# Walking a Minibinder Across a SARP-Family Regulator

The target is a SARP family transcriptional regulator from *Actinoplanes* sp., possibly one domain of the full protein. The binder is a 70-residue minibinder. Every structure and every binding verdict here is computed, not measured, so whether any of these designs really binds is unknown.

Target sequence: MVCSPRLRGCSWHRSARPTGGVWGLHPAVSLWVDVDHFEERAAQARTEERAGHTEAAVAAYEDLLGRYRGEFVVDGPYEEWAAPRRERLRLQHLDALDRLAQLHLDAGRCARAADLAQRLLAEDPCREHAHRLLMRCHSRRGLPHLALLQFRSCVRTLNRELRVEPAPETVALFRAIRRHDQV

Starting design: MARYSMNYIGYNKDGKSVVKGVLTADVKEELSPQEQLQLVDMGEAKLKRELKDEYGVAEVQINSIALVNN

Modelled complex:
């Protein structure tokens, strides 16, 4: 197969982590002190969002996500007490990414929304809303080939990981993009 | 210089996921749509080769690709 000149000599970097039950290292960082601050800031961002203060909500989520970029996911010294809190924080963090991505998409900032949705899928490949966010972002950016690729990836991932089909909303979005509808 | 970030999952011969991660590619110029699809194909082939022995990967699926904005 003949490669494009732009693809010859590209440099690659990768990360890899096992799927399934993951055992982390115990950091010296105290999770207990930061839990309350994370939850307070997340609640503040949600309050701004519910009040319709869109740019204030964006700023609050961006600040939150800049401060807490995953340092909570490693095991702490109080495993039995830390594991449920770590999972809750993990889910709140993913939810913040999801809400922020949607806010950027609604504001027409598709590149940022796509970046956030990509980060979300890196942690939770089965989050169907994030697949839909990427499909919309790609379509709005004039990249329908990537939007259709994303749908195929969504179908395969849900089938392999969960043995389920995509939601009707996701299928409808795929069909709209294939018809060249504005989404 | 342009950077593309790709999320991936590696599956064993039984179809079970065994590894996931991010593949980043640095290229001199932004890629055309056709070149991005070629990059995905190249990335899947590369990951399949590299992850076979350590993780038992038989198949790789790149789930997303995005130009990195900084």
């Amino acid at each position: 197969m003949v490669c494009s000149p732009r693809l010859r000599g590209c440099s690659w970097h990768r990360s890899a982590r096992p799927t399934g039950g993951v055992w982390g290292l115990h950091p010296a960082v105290s999770l207990w002190v930061d839990v309350d601050h994370f939850e307070e800031r997340a609640a503040q961002a949600r309050t701004e969002e519910r009040a319709g203060h869109t740019e204030a909500a964006v700023a609050a989520y961006e600040d939150l996500l800049g401060r807490y970029r995953g340092e909570f996911v490693v095991d702490g010294p109080y495993e039995e007490w830390a594991a449920p809190r770590r999972e809750r924080l993990r889910l709140q963090h993913l939810d913040a990414l999801d809400r922020l991505a949607q806010l950027h998409l609604d504001a027409g900032r598709c590149a940022r929304a796509a970046d956030l949705a990509q980060r979300l899928l890196a942690e939770d490949p089965c989050r169907e809303h994030a697949h839909r966010l990427l499909m919309r972002c790609h379509s709005r950016r004039g990249l329908p080939h990537l939007a259709l690729l994303q749908f195929r990836s969504c179908v395969r991932t849900l089938n392999r990981e969960l043995r389920v089909e995509p939601a009707p909303e996701t299928v409808a979005l795929f069909r709209a993009i294939r018809r060249h509808d504005q989404v | 210089m342009a950077r593309y970030s790709m999320n991936y999952i590696g599956y064993n011969k039984d179809g079970k996921s065994v590894v996931k991660g991010v593949l980043t590619a640095d290229v001199k110029e932004e890629l055309s749509p056709q070149e991005q699809l070629q990059l995905v194909d190249m990335g899947e082939a590369k990951l399949k080769r590299e992850l076979k022995d350590e993780y038992g990967v038989a198949e790789v699926q790149i789930n997303s690709i995005a130009l990195v904005n900084n």

The starting design meets the target with three strands and one long helix. Strand 2 (about V18 to V27) does the most regular work: its backbone pairs with the target's S11, H13, S15, R17 and T19. The helix sets L37, L39 and M42 against the target's H145, L7 and W12, while E35 and E50 form salt bridges with the target's R6 and R14. Strands 1 and 3 reach the target's helices, where Y11 and E59 meet R160, S64 bonds to Q118 and I65 rests against L146.

Each mutant below is built on the running best, the strongest predicted design so far.

## 1. I65→H

Should the binder carry I65→H, its predicted affinity for the target falls sharply. In the running best, I65 on strand 3 nestles against the target's L146. The mutant yields no pose reliable enough to read contacts from. A plausible reason is polarity: histidine is a poorer match than isoleucine for a greasy leucine. The running best stays as it was.

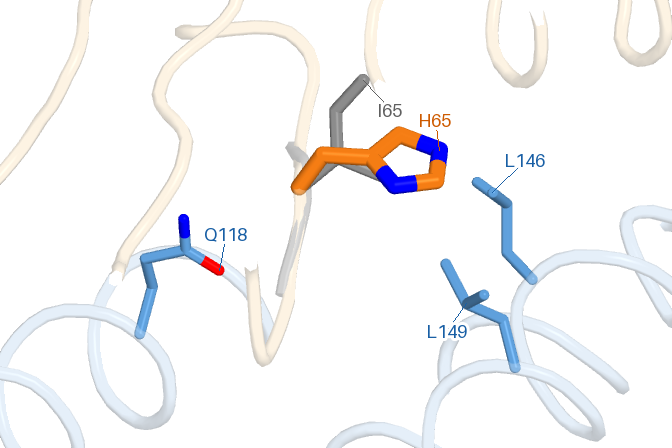
Close-up of I65→H near target residues Q118, L146 and L149, with the variant laid onto the earlier design's pose; the old side chain is gray, the new one orange and the target blue. Dashes in these pictures mark polar contacts in a single prediction; only those that persist from model to model count as bonds in the text.

## 2. A25→V

Summary for A25→V: a large predicted improvement. A25 on strand 2 touches the target's W12; V25 touches both W12 and C10. Elsewhere, the binder's Q36 gains a hydrogen bond to the target's H145. Valine is larger than alanine and just as nonpolar, so it probably covers more of this greasy patch. V25 is carried forward in the new running best.

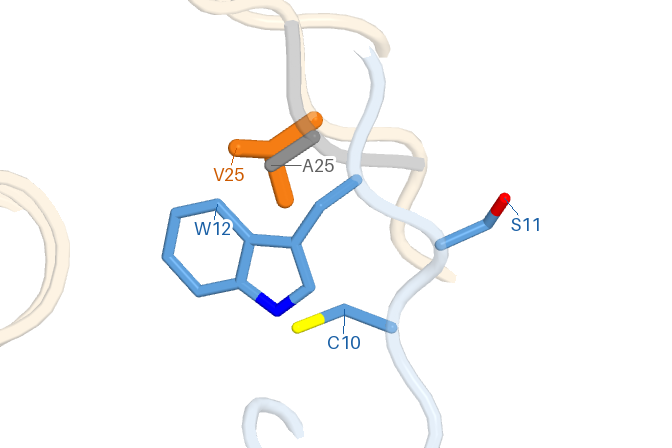
Close-up of A25→V beside target residues C10, S11 and W12.

## 3. D26→H/M42→V/E50→L

The modelled interaction between the target and the D26→H/M42→V/E50→L mutant suffers badly. H26 keeps the strand pairing with the target's S11 and adds a hydrogen bond to it. On the helix, V42 holds W12 but loses C3 and L7, and L50 has no lasting contact where E50 had a salt bridge with the target's R14. Leucine carries no charge to offer that arginine, which may be part of the cost, but the three substitutions cannot be separated. None is kept.

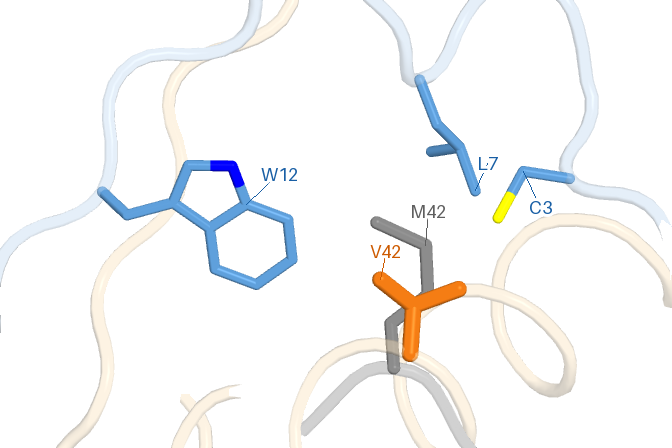
Close-up of M42→V beside target residues C3, L7 and W12.

## 4. Y8→K/Y11→R/K46→R

Should the binder carry Y8→K/Y11→R/K46→R, its affinity for the target is predicted to drop sharply. In the running best, Y8's side chain bonds to the backbone of the target's S15, Y11 lies against R160 and bonds to E161, and K46 rests on W12. The mutant's pose is too uncertain to show what replaces them. One likely problem is R11, which puts a positive charge where the target already has R160. The running best stands.

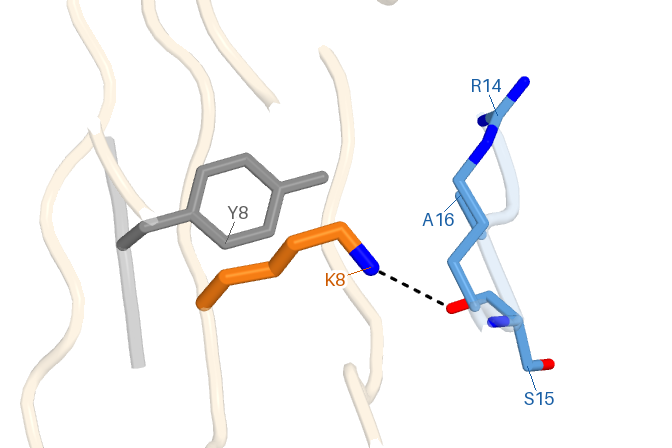
Close-up of Y8→K near target residues R14, S15 and A16.

## 5. N7→D/I9→M/S17→H/L67→Q

Summary for N7→D/I9→M/S17→H/L67→Q: a predicted setback, plain but not extreme. D7 loses N7's bond to the backbone of the target's Q118 and its contact with A122. M9 only grazes P125 and E161, where I9 sat firmly on P125. H17 keeps the bond to the target's T19 and adds contact there, while Q67 gives up a slight touch on R141. The weaker nonpolar contact at position 9 may contribute, though no single substitution can be blamed. All four are dropped.

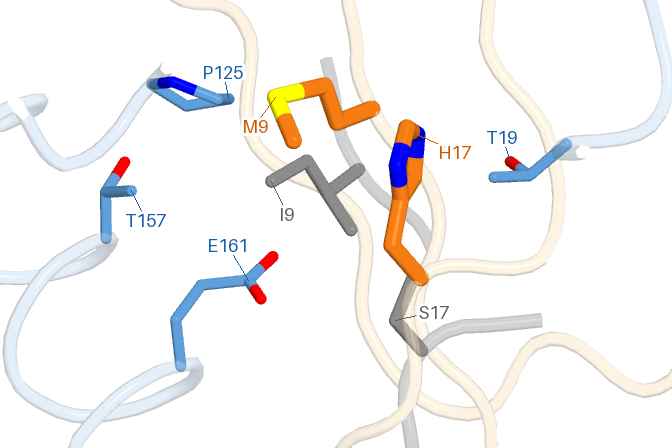
Close-up of S17→H and I9→M near target residues T19, P125, T157 and E161.

## 6. K20→E/T24→S/E59→D

The predicted interaction between the target and the K20→E/T24→S/E59→D mutant is essentially unaffected. K20 sits close to the target's R17, like charge beside like; E20 forms a salt bridge with R17 instead, but loses K20's bond to the backbone of E123. S24 keeps the backbone pairing with H13 without T24's extra side-chain bond. D59 reaches both R156 and R160, where E59 reaches only R160. Gains and losses may simply offset each other. The running best is unchanged.

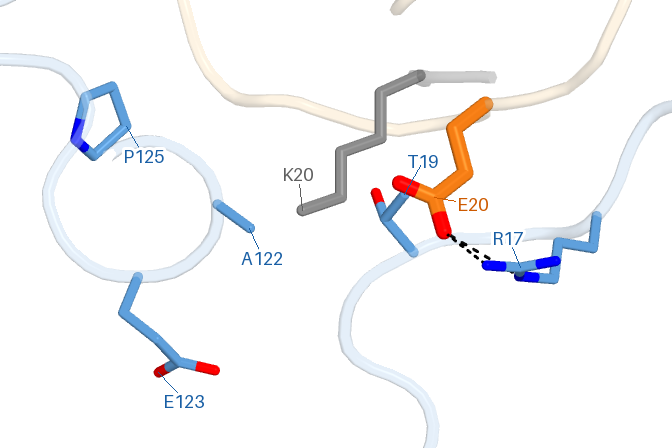
Close-up of K20→E near target residues R17, T19, A122, E123 and P125.

## 7. N7→D/E35→K/Q36→H/S64→L

Should the binder carry N7→D/E35→K/Q36→H/S64→L, its predicted affinity for the target falls a long way. The running best has N7 and S64 bonding at the target's Q118, Q36 bonding to H145, and E35 bonding to S4 and bridging to R6. No dependable pose shows the new contacts. Charge offers a likely partial reason: K35 sets a positive side chain where E35 met the positive R6. The earlier design remains the running best.

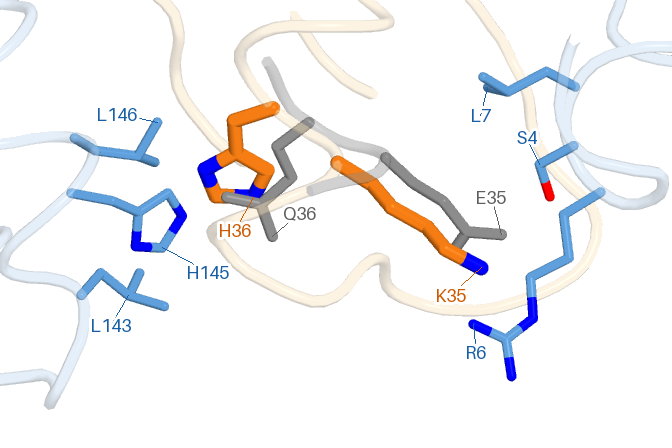
Close-up of E35→K and Q36→H near target residues S4, R6, L7, L143, H145 and L146, with the variant laid onto the earlier design's pose.

## 8. Y8→S/Y11→E/D26→S/E35→Q

Summary for Y8→S/Y11→E/D26→S/E35→Q: a large predicted setback. Again the mutant's pose is not trustworthy, so only the old contacts can be described: Y8 with the target's S15, Y11 with R160 and E161, D26 pairing with S11, and E35 with S4 and R6. Q35 is neutral and cannot keep the salt bridge to R6, which plausibly hurts. Nothing is carried forward.

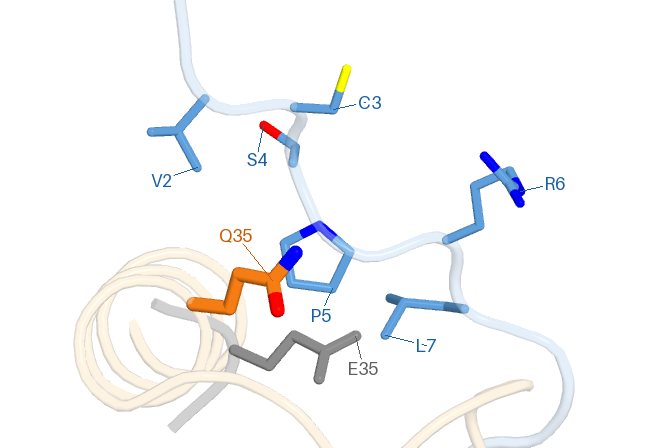
Close-up of E35→Q near target residues V2, C3, S4, P5, R6 and L7.

## 9. L51→F

The modelled interaction between the target and the L51→F mutant suffers heavily. This looks odd locally: L51, near the end of the helix, just grazes the target's R14, while F51 rests against both R14 and A16. But the binder's L47 loses R14, Y55 loses A16 and Q36 loses its bond to H145. The bulkier ring may displace its neighbors. L51 stays in the running best.

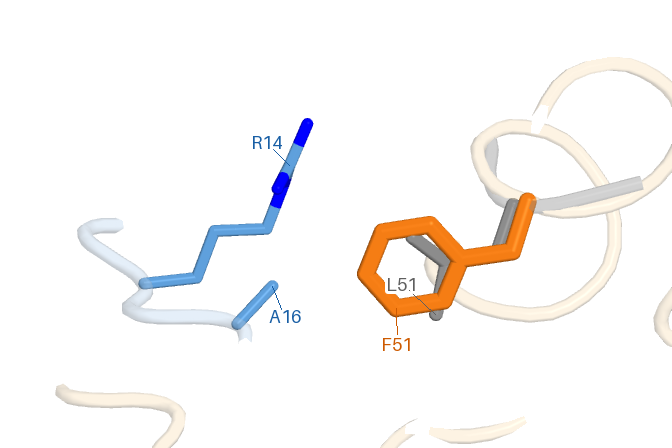
Close-up of L51→F beside target residues R14 and A16.

## 10. T24→D/K46→L/E59→D

Should the binder carry T24→D/K46→L/E59→D, its affinity for the target is predicted to fall sharply. D24 keeps the backbone pairing with the target's H13 but loses T24's side-chain bond, L46 still covers W12, and D59 bridges to R156 and R160. Farther off, P33, Q36 and L37 all lose H145, which may account for some of the drop. E59→D sat in a neutral mutant earlier, so suspicion leans toward the other two, without proof. The running best is kept.

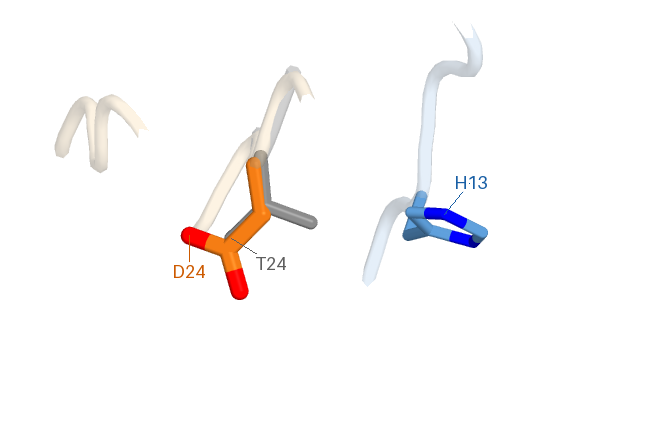
Close-up of T24→D beside target residue H13.

## 11. Y11→I/D26→A/E59→V

Summary for Y11→I/D26→A/E59→V: a large predicted setback. The running best uses Y11 against the target's R160 and E161, D26 for strand pairing with S11, and E59 for a salt bridge with R160. The new pose is too unsure to read. V59 has no charge with which to answer R160, a likely contributor. All three substitutions are discarded.

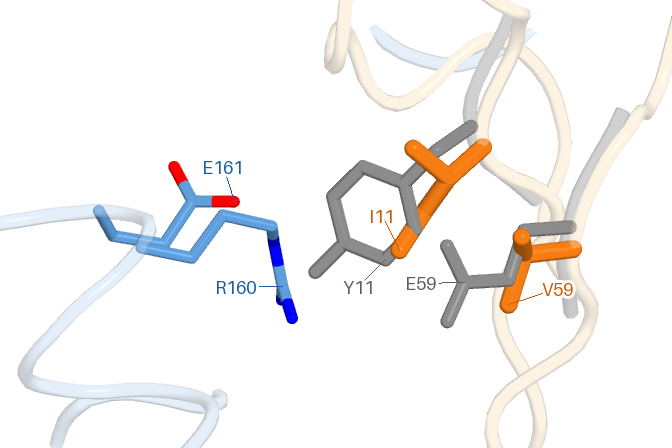
Close-up of Y11→I and E59→V near target residues R160 and E161.

## 12. G21→P/P33→A/E50→D

The predicted interaction between the target and the G21→P/P33→A/E50→D mutant benefits, by a plain margin. P21 grazes the target's S15 and A16 just as G21 did. A33 gives up P33's contact with H145 for a light touch on L143 and L146. D50 keeps the salt bridge with R14, as expected of another acid. There are losses too, including D26's pairing with S11, and the contacts do not clearly explain the gain. P21, A33 and D50 all join the running best.

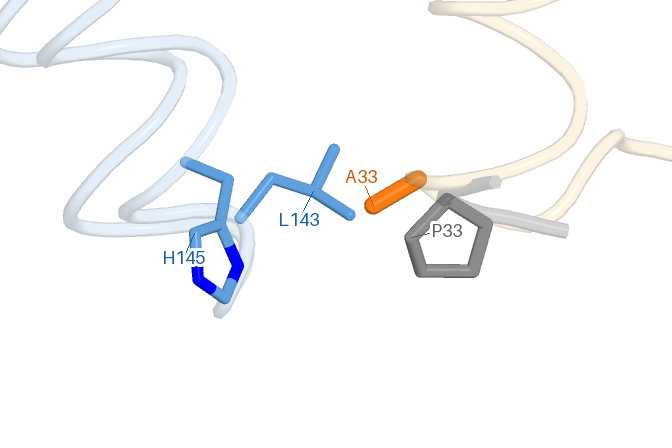
Close-up of P33→A near target residues L143 and H145.

## 13. S17→T/V19→T/K20→Q/E59→Y

Should the binder carry S17→T/V19→T/K20→Q/E59→Y, its predicted affinity for the target falls sharply. In the running best, S17 bonds to the target's T19, V19 covers A16, K20 pairs with R17 and E59 bridges to R156 and R160. No reliable pose shows the replacements. Y59 lacks the negative charge those two arginines favor, which is one probable cost among four changes. The running best holds.

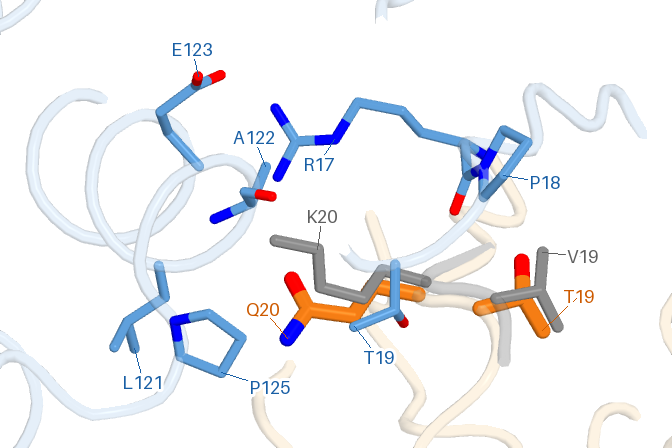
Close-up of K20→Q and V19→T near target residues R17, P18, T19, L121, A122, E123 and P125, with the variant laid onto the earlier design's pose.

## 14. Y11→F/S17→A/L31→P/M42→G

Summary for Y11→F/S17→A/L31→P/M42→G: a large predicted setback. F11 still lies against the target's R160 but loses the bond to E161. A17 lets go of T19, P31 lets go of L7, and G42 leaves L7 and W12 uncovered. Glycine has no side chain to fill that greasy spot, so it may well be costly, but the substitutions come as a group. None is kept.

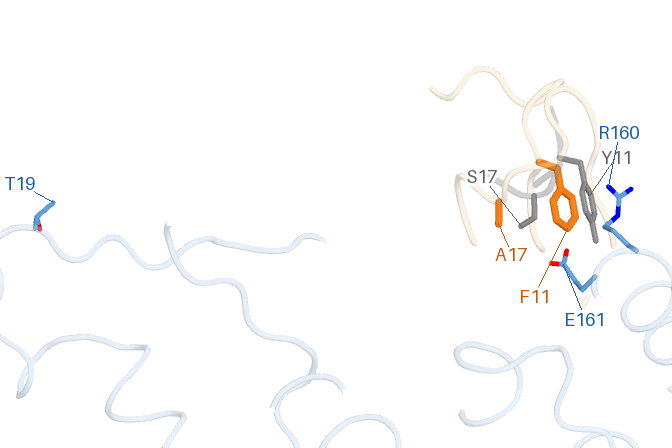
Close-up of Y11→F and S17→A near target residues T19, R160 and E161.

## 15. V22→E

The modelled interaction between the target and the V22→E mutant suffers, plainly though not drastically. E22 keeps V22's backbone pairing with the target's S15. Elsewhere N7 loses Q118 and A122, while K20 gains a bond to the backbone of A122. These shifts do not clearly explain the result. V22 stays in the running best.

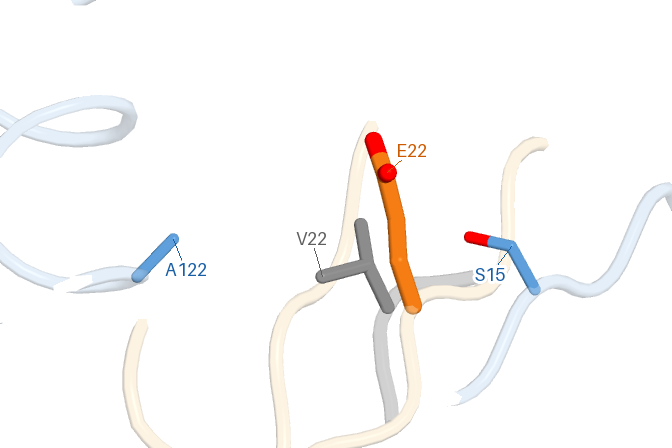
Close-up of V22→E near target residues S15 and A122.

## 16. K28→P/L51→F/S64→T/N69→F

Should the binder carry K28→P/L51→F/S64→T/N69→F, its affinity for the target is predicted to rise by a plain margin. Positions 28 and 69 make no lasting contact with the target before or after. F51 again rests against R14 and A16. T64 trades S64's hydrogen bond to Q118 for contact with Q118, L121 and L134; its extra methyl group probably suits those leucines. L51→F fared badly alone, but here it has new partners and a changed background, so its own effect is unclear. All four substitutions enter the running best.

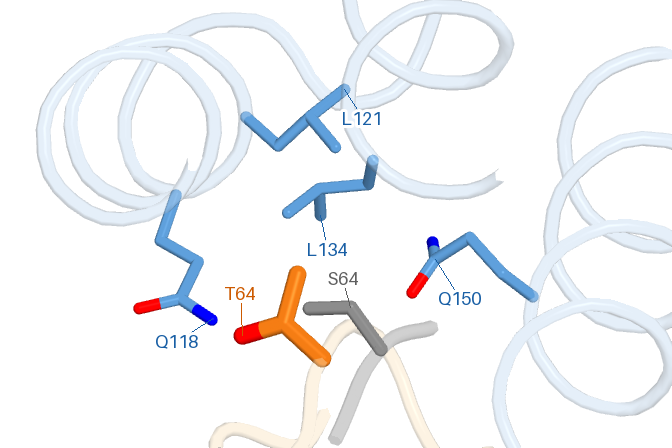
Close-up of S64→T near target residues Q118, L121, L134 and Q150.

## The final design

The last running best is the overall best. It carries G21→P, A25→V, K28→P, P33→A, E50→D, L51→F, S64→T and N69→F, and is predicted to bind far better than the starting design.

Final design: MARYSMNYIGYNKDGKSVVKPVLTVDVPEELSAQEQLQLVDMGEAKLKRDFKDEYGVAEVQINTIALVFN

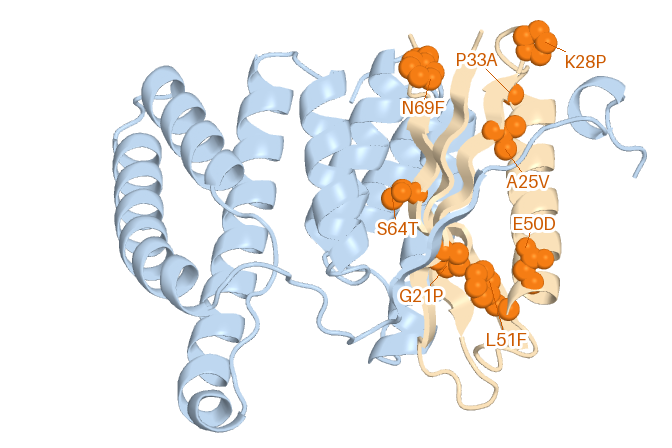
The whole final complex, with the target pale blue, the binder pale orange and the side chains that differ from the start shown as orange spheres.

## What this target wants from a binder

The predictions favor a strand whose backbone pairs with the target's H13, S15, R17 and T19, as strand 2 does. Along it, position 25 wants a nonpolar side chain: valine beats alanine there in a clean, single-substitution test. Position 22 prefers valine to glutamate, also tested alone. Position 20 seems more forgiving, since glutamate appears in a neutral mutant.

The target's arginines call for acids. Glutamate at 35 faces R6, an acid at 50 faces R14, and an acid at 59 faces R156 and R160. Mutants that remove these charges all fare much worse, but always alongside other changes, so this is a strong hint, not proof.

The greasy surface wants nonpolar cover: isoleucine at 65 near L146, where histidine alone is costly, and probably methionine at 42 over L7 and W12. Threonine at 64 belongs to a successful group. Tyrosine at 11 looks worth keeping, since arginine, glutamate, isoleucine and phenylalanine all appear in much weaker mutants, though never alone.

The predictions advise against placing positive charge by R6, stripping acids from the arginines or opening gaps over W12. Position 51 adds a caution: phenylalanine there looks harmful in one background and acceptable in another, so a substitution is best judged in the design that will carry it.